# Nanobody designs against a bacterial nucleotidyltransferase

Target, a bacterial nucleotidyltransferase (possibly a single domain): MNPKKRDNFLKALDSLEEAIALPIENQRDIAGIIKNFEFVYELGWKFLKAYLEDQGMESGSPKDVLTKAFQSKIINDEKIWLEIIQARNLSVHTYDRELAEKLVSNIKNDYMNSFRELKNIH

Starting nanobody, numbered sequentially rather than by an antibody scheme: QVQLVETGGGLVQAGGSLRLSCAASGNSLEDYLMGWFRQAPGKQRELVAAIELLGLTGYADSVKGRFTISRDNTKGSVYLQMNSLKPEDTAVYYCAAISVSSTNYEFEYWGRGTQVTVSS

Modelled complex:
Amino acid sequence: MNPKKRDNFLKALDSLEEAIALPIENQRDIAGIIKNFEFVYELGWKFLKAYLEDQGMESGSPKDVLTKAFQSKIINDEKIWLEIIQARNLSVHTYDRELAEKLVSNIKNDYMNSFRELKNIH
Amino acid sequence: QVQLVETGGGLVQAGGSLRLSCAASGNSLEDYLMGWFRQAPGKQRELVAAIELLGLTGYADSVKGRFTISRDNTKGSVYLQMNSLKPEDTAVYYCAAISVSSTNYEFEYWGRGTQVTVSS
């Protein structure tokens, strides 16, 4: 597997970890966390796709990648990943204050562990 | 893939309420971000509200506090409760969906629309 995809994902994840660790003082901080989340999601599913292909599995869409990763026991919770996909889709199309605050809370409390699980893939 | 049919449009006086329904068939709603769009004559179609699998929602500023989107995954239905309606809300309303299989993050599935007319 190409180690550059793993490295790029880990750098993005580190940036998100740093962003959520800081006090949130304004909408600029919230927007920054959401932007980092979007990058982590994109790099994460593409890293997982590359890993599955290196194992000889065909994969296509984000859903297909995540379903195969779950069936192969590479990730532990397919339902939270389906939620992450849809949260990412929602963030592209609407950006209001209430949504942004709830999304940041969900990132911190619910999504981060799923992203951290991908560190175990080598 | 998913087929969408809107109902519940009609004529209502300003200050009134309507509830739009969107029946989905073909696939489970669990695989879709669902949304309501509207298009007034001579205007571009705009997103009004969207809702994802576990109930996280987003709203256009113009409808916030007045409209509520909801979904019933068991029935395969999505709803838009529209309260405190204004003449500016007059438009054709469309149900729309993005599949979790999409890589371009665009709404790909559309209903035919239902007319909402708000009179003074």

None of these binders was made or assayed, and all structures and binding effects are predictions.

Design 1. Leu54 to Arg, in CDR2, replaced a leucine that lay against the target's Glu83. Predicted affinity rose, and this design became the incumbent. Arg54 kept that packing, formed salt bridges with target Glu83 and Asp110, and hydrogen-bonded to Asn106. A positive charge probably suited this acidic patch better than a hydrocarbon did.

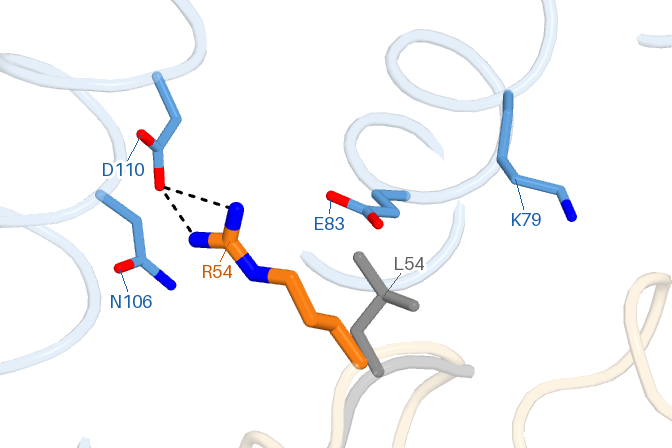
Leu54 to Arg, with the old side chain in gray, the new one in orange, and target Lys79, Glu83, Asn106 and Asp110 in blue. Only one of the repeated predictions is pictured each time, with dashes for its possible hydrogen bonds; only those that persist from model to model count as bonds in the text.

Design 2. Ser99 to Thr added a methyl group to a CDR3 residue that only grazed the target's Asn89. The swap was computed to be unfavorable and was dropped. Thr99 made the same faint contact, and binder Leu47 gained packing on target Thr94, so the contacts did not explain the loss.

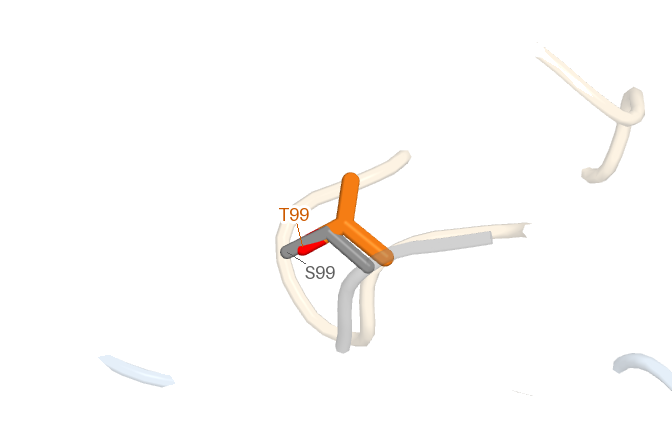
Ser99 to Thr, with no target residue near enough to draw.

Design 3. Glu52 to Ala removed a CDR2 acid that rested on the target's Gln86. The design tied with the incumbent in silico and was not kept. Ala52 hardly reached Gln86. Binder Leu33 and Leu56 gained packing, while Lys64 lost a salt bridge and Thr103 lost packing, changes that may have offset one another.

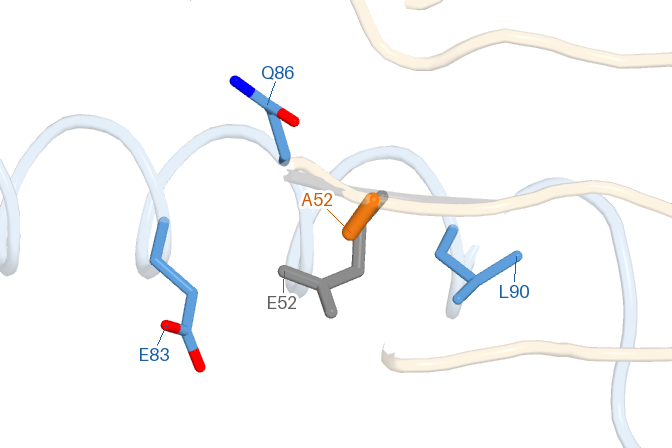
Glu52 to Ala, beside target Glu83, Gln86 and Leu90.

Design 4. Ser101 to Asp changed a CDR3 residue in light contact with the target's Ser61, Pro62 and Lys63. It came out ahead in the prediction and was carried forward with Arg54. Asp101 packed on Ser61 and Pro62 and hydrogen-bonded to Ser61 and the Lys63 backbone. These residues lie where a loop enters a helix, and the exposed backbone NH groups at such a site likely favored a carboxylate.

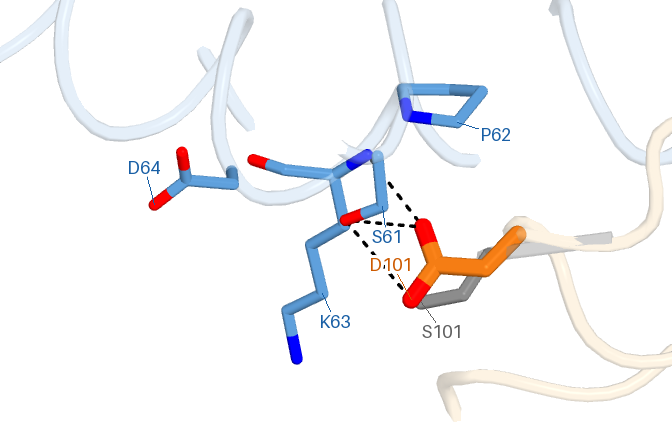
Ser101 to Asp, beside target Ser61, Pro62, Lys63 and Asp64.

Design 5. Tyr59 to Asn took the ring from a CDR2 residue that brushed the target's Asp96. Predicted affinity held steady, and Tyr59 stayed. Asn59 touched Asp96 just as lightly, suggesting that the ring contributed little.

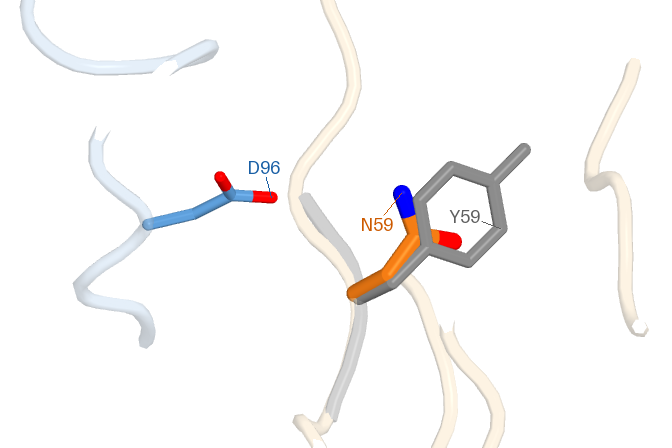
Tyr59 to Asn, near target Asp96.

Design 6. Gly58 to Arg put a long, charged side chain on a CDR2 position that skimmed the target's Leu90, Thr94 and Leu99. It underperformed the incumbent in silico and was discarded. Arg58 hydrogen-bonded to target Asn106 and Tyr111, but the nanobody shifted. Despite new contacts elsewhere, binder Glu30 lost its backbone bond to Gln86, Asp31 its packing on Lys63, and Leu33 its packing on Asn89. Arginine was probably too large for the original pose.

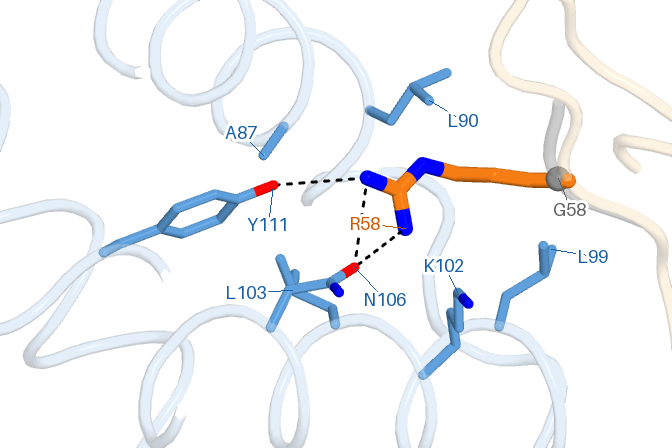
Gly58 to Arg, with the old binder overlaid on the new pose, among target residues including Leu90, Leu99, Asn106 and Tyr111.

Design 7. Leu33 to Ile moved the branch point of a CDR1 side chain that sat on the target's Asn89 and Leu90. Predicted affinity fell sharply, so Leu33 remained. Ile33 packed on Gln86 in place of both former partners. The position seemed to depend on leucine's shape, since similar size and hydrophobicity were not enough.

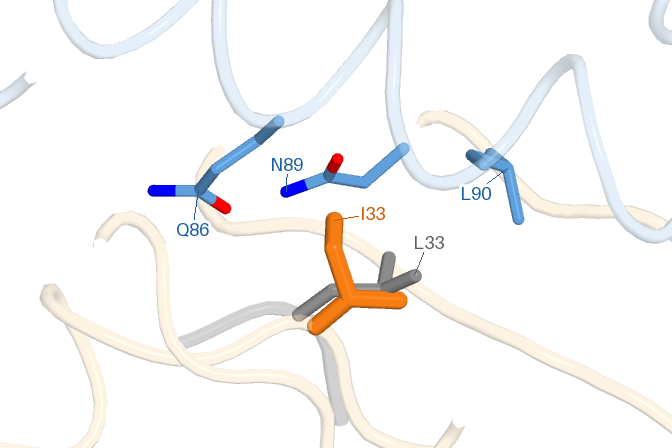
Leu33 to Ile, facing target Gln86, Asn89 and Leu90.

Design 8. Tyr105 to Phe removed a hydroxyl in CDR3. The tyrosine had hydrogen-bonded to the target's Glu42, packed on Arg88 and made a backbone bond to His93. The swap was computed to be neutral and was not adopted. Phe105 lost only the Glu42 bond, which therefore appeared dispensable.

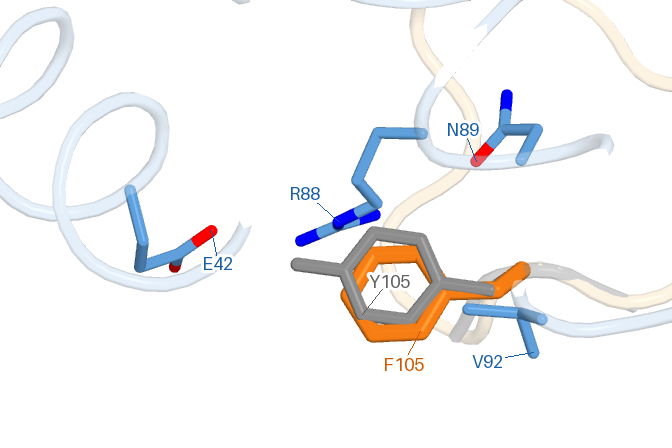
Tyr105 to Phe, among target Glu42, Arg88, Asn89 and Val92.

Design 9. Leu53 to Tyr enlarged a CDR2 residue whose backbone hydrogen-bonded to the target's Gln86. It came out level in the prediction, leaving the incumbent in place. Tyr53 kept the bond, which needs no particular side chain, and its ring added no contact.

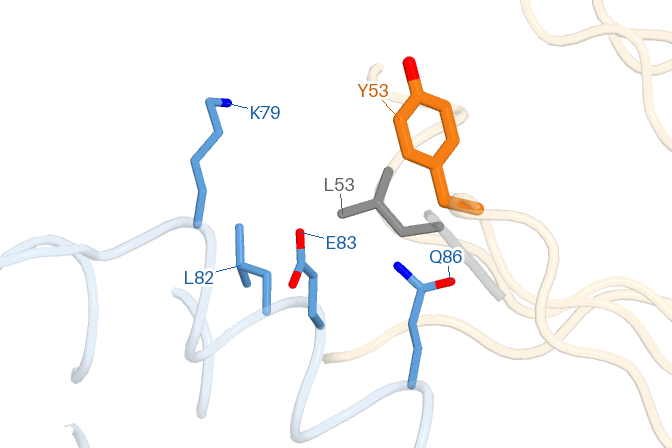
Leu53 to Tyr, near target Lys79, Leu82, Glu83 and Gln86.

Design 10. Leu33 to Pro again replaced the CDR1 leucine lying on the target's Asn89 and Leu90. The swap was expected to hurt severely and was rejected. No reliable binding pose emerged, so there were no new contacts to read. Proline lacks both leucine's reach and a backbone NH, and it may have removed the packing and distorted the local fold.

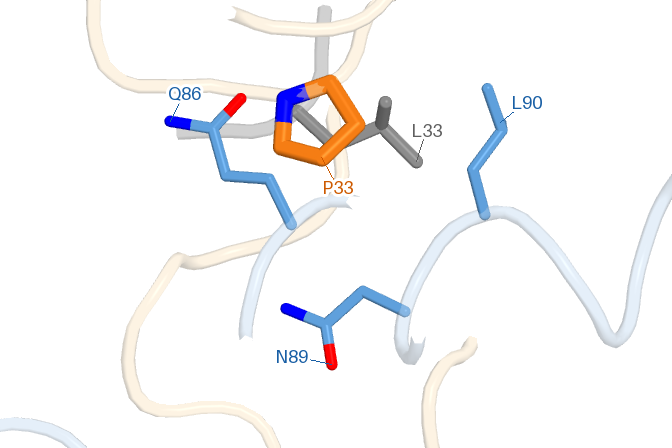
Leu33 to Pro, with target Gln86, Asn89 and Leu90.

Design 11. Leu53 to Phe placed another aromatic at the CDR2 position bonded through its backbone to the target's Gln86. Predicted affinity was essentially unchanged, and Leu53 was retained. Like tyrosine, Phe53 preserved the bond and found no additional partner, again suggesting that the backbone did the work here.

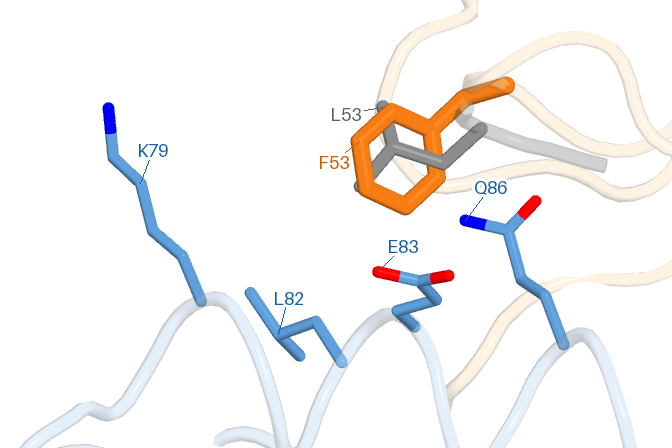
Leu53 to Phe, near target Lys79, Leu82, Glu83 and Gln86.

Design 12. Leu56 to Phe enlarged a CDR2 side chain nestled among the target's Leu90, Leu99, Lys102 and Leu103. It came out far behind in the prediction and was dropped. Phe56 packed on Lys102 and Asn106 and lost contact with the target leucines. The rigid ring probably could not fit the hydrophobic recess that leucine had filled.

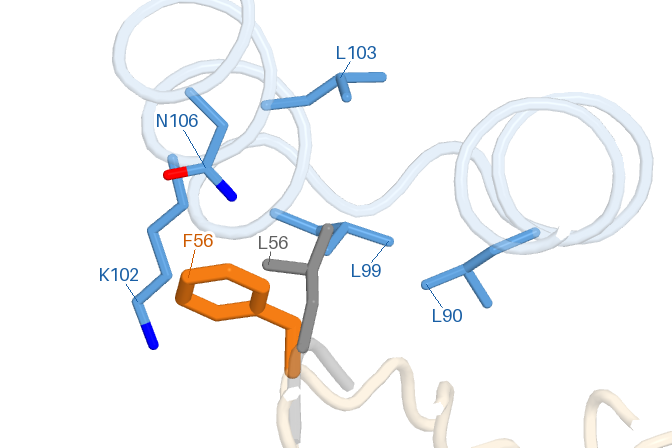
Leu56 to Phe, among target Leu90, Leu99, Lys102, Leu103 and Asn106.

Design 13. Glu52 to Ser replaced the CDR2 acid that packed on the target's Gln86 and sat close to the like charge of Glu83. This design outperformed the incumbent in silico and took its place. Ser52 kept the Gln86 packing and hydrogen-bonded to Glu83. Binder Leu53 gained a backbone bond to Glu83, Arg54 reached Ile80 and Leu33 reached Gln86, although Val100 left Lys63. Alanine had also removed the charge, on an earlier incumbent, without a predicted gain, so the hydroxyl probably mattered beyond any relief of repulsion.

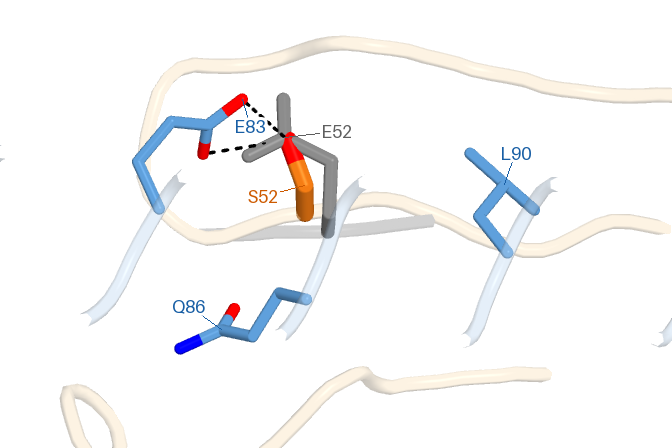
Glu52 to Ser, beside target Glu83, Gln86 and Leu90.

Design 14. Tyr32 to Ile changed a CDR1 residue that scarcely met the target's Gln86. The swap was expected to hurt, and Tyr32 stayed. Ile32 was equally peripheral, but in CDR2, Leu53 lost its backbone bond to target Glu83, Arg54 its packing on Ile80, and Leu56 its packing on Leu103. The tyrosine may have helped hold that neighboring loop in position.

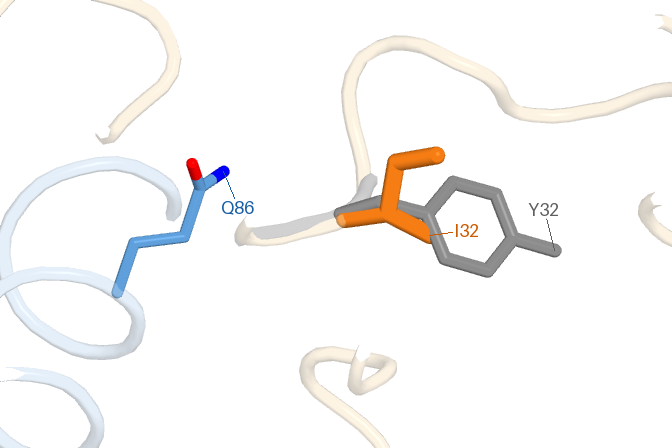
Tyr32 to Ile, near target Gln86.

Design 15. Asp31 to Tyr replaced a CDR1 residue that formed a salt bridge with the target's Lys63. The design matched the incumbent in silico and was set aside. Tyr31 packed on Lys63 and Leu82, and binder Glu30 also reached Leu82. The added packing seemed to compensate for the lost charge pair.

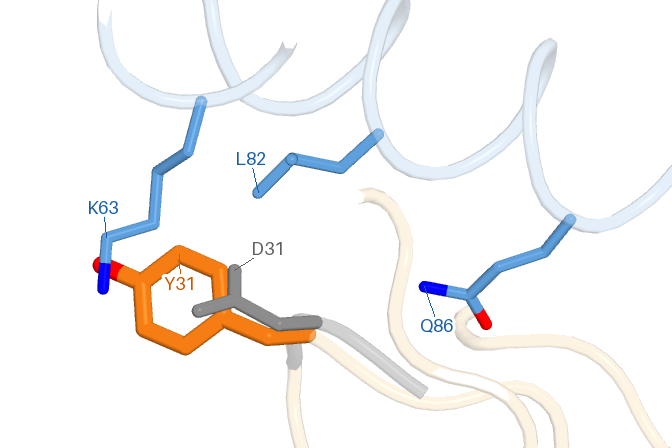
Asp31 to Tyr, beside target Lys63, Leu82 and Gln86.

Design 16. Gly58 to Ala added a methyl group where CDR2 lightly touched the target's Leu90, Thr94, Asp96 and Leu99. The swap was expected neither to help nor to hurt, and glycine was kept. Ala58 packed on Leu90 and Leu99, while binder Leu47 lost its packing on His93. There was apparently room for a methyl, though not for arginine.

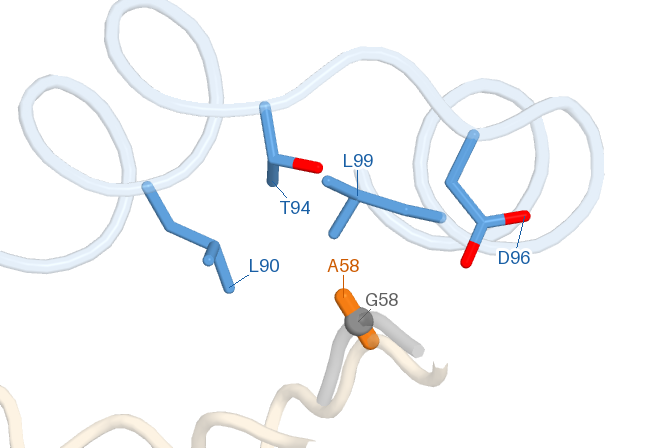
Gly58 to Ala, facing target Leu90, Thr94, Asp96 and Leu99.

Design 17. Ile98 to Val shortened a CDR3 side chain that rested on the target's Asn89. Predicted affinity stayed about where it was, and the incumbent stood. Val98 hardly reached Asn89, but binder Tyr105 now packed there, perhaps making up the difference.

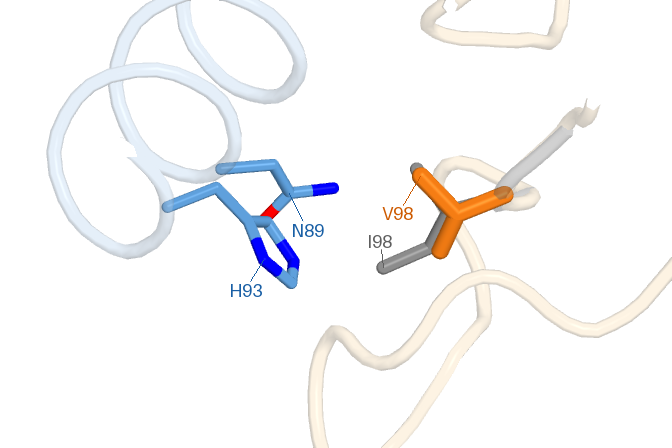
Ile98 to Val, near target Asn89 and His93.

Design 18. Ala50 to Gly removed a CDR2 methyl group in marginal contact with the target's Leu90. The change was computed to be neutral and was not carried forward. Gly50 remained just as marginal, so the methyl probably added little.

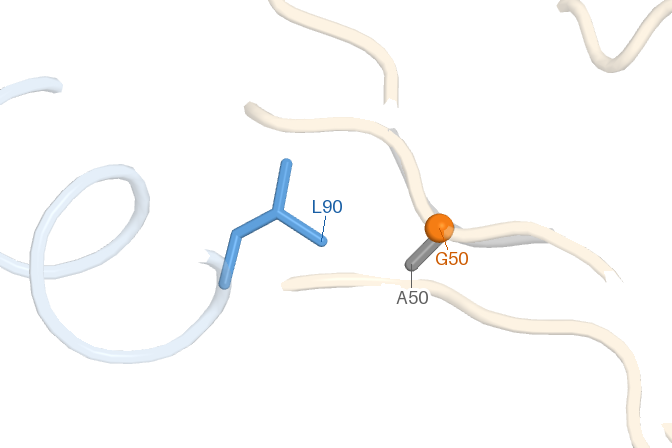
Ala50 to Gly, near target Leu90.

Design 13 was the best overall, combining Leu54 to Arg, Ser101 to Asp and Glu52 to Ser. It far outperformed the starting nanobody in silico, and its interface was predicted with confidence.

Final nanobody: QVQLVETGGGLVQAGGSLRLSCAASGNSLEDYLMGWFRQAPGKQRELVAAISLRGLTGYADSVKGRFTISRDNTKGSVYLQMNSLKPEDTAVYYCAAISVDSTNYEFEYWGRGTQVTVSS

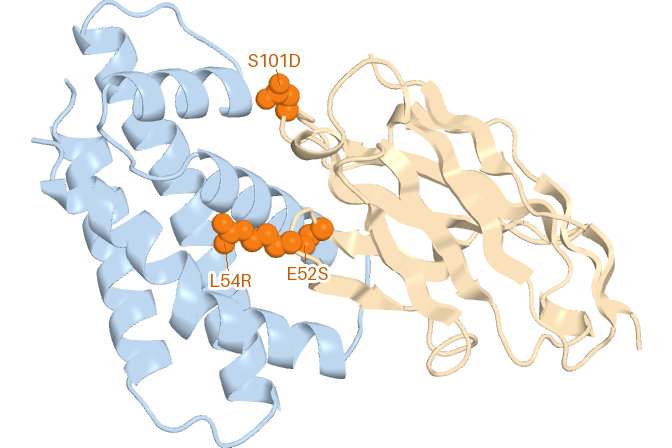
The final complex, with the target in pale blue, the binder in pale orange and the side chains that differ from the start as orange spheres.

Against this target, the predictions favored close-fitting leucines on the helical surface around its Leu90. In the final model, binder Leu33 covered Gln86, Asn89 and Leu90, and Leu56 lay among Ala87, Leu90, Leu99, Lys102 and Leu103. Every replacement tried at these two positions carried a large predicted cost. Binder Leu47, Val100 and Phe107 supplied further packing but were never varied.

The predicted gains came from matching polar groups to the target. Its acidic patch around Glu83 favored a small hydrogen-bond donor at binder position 52 and a positive charge at 54. Arg54's final salt bridge was with Asp77, so its modelled partner within the patch was not fixed. The start of the helix beside target Ser61 favored an acid at binder position 101.

Binder positions 31, 50, 53, 59, 98 and 105 tolerated the swaps tried without predicted benefit, and position 58 accepted glycine or alanine. The predictions argued against isoleucine or proline at 33, phenylalanine at 56 and arginine at 58. They also favored keeping Tyr32 and Ser99, although both made little direct contact with the target.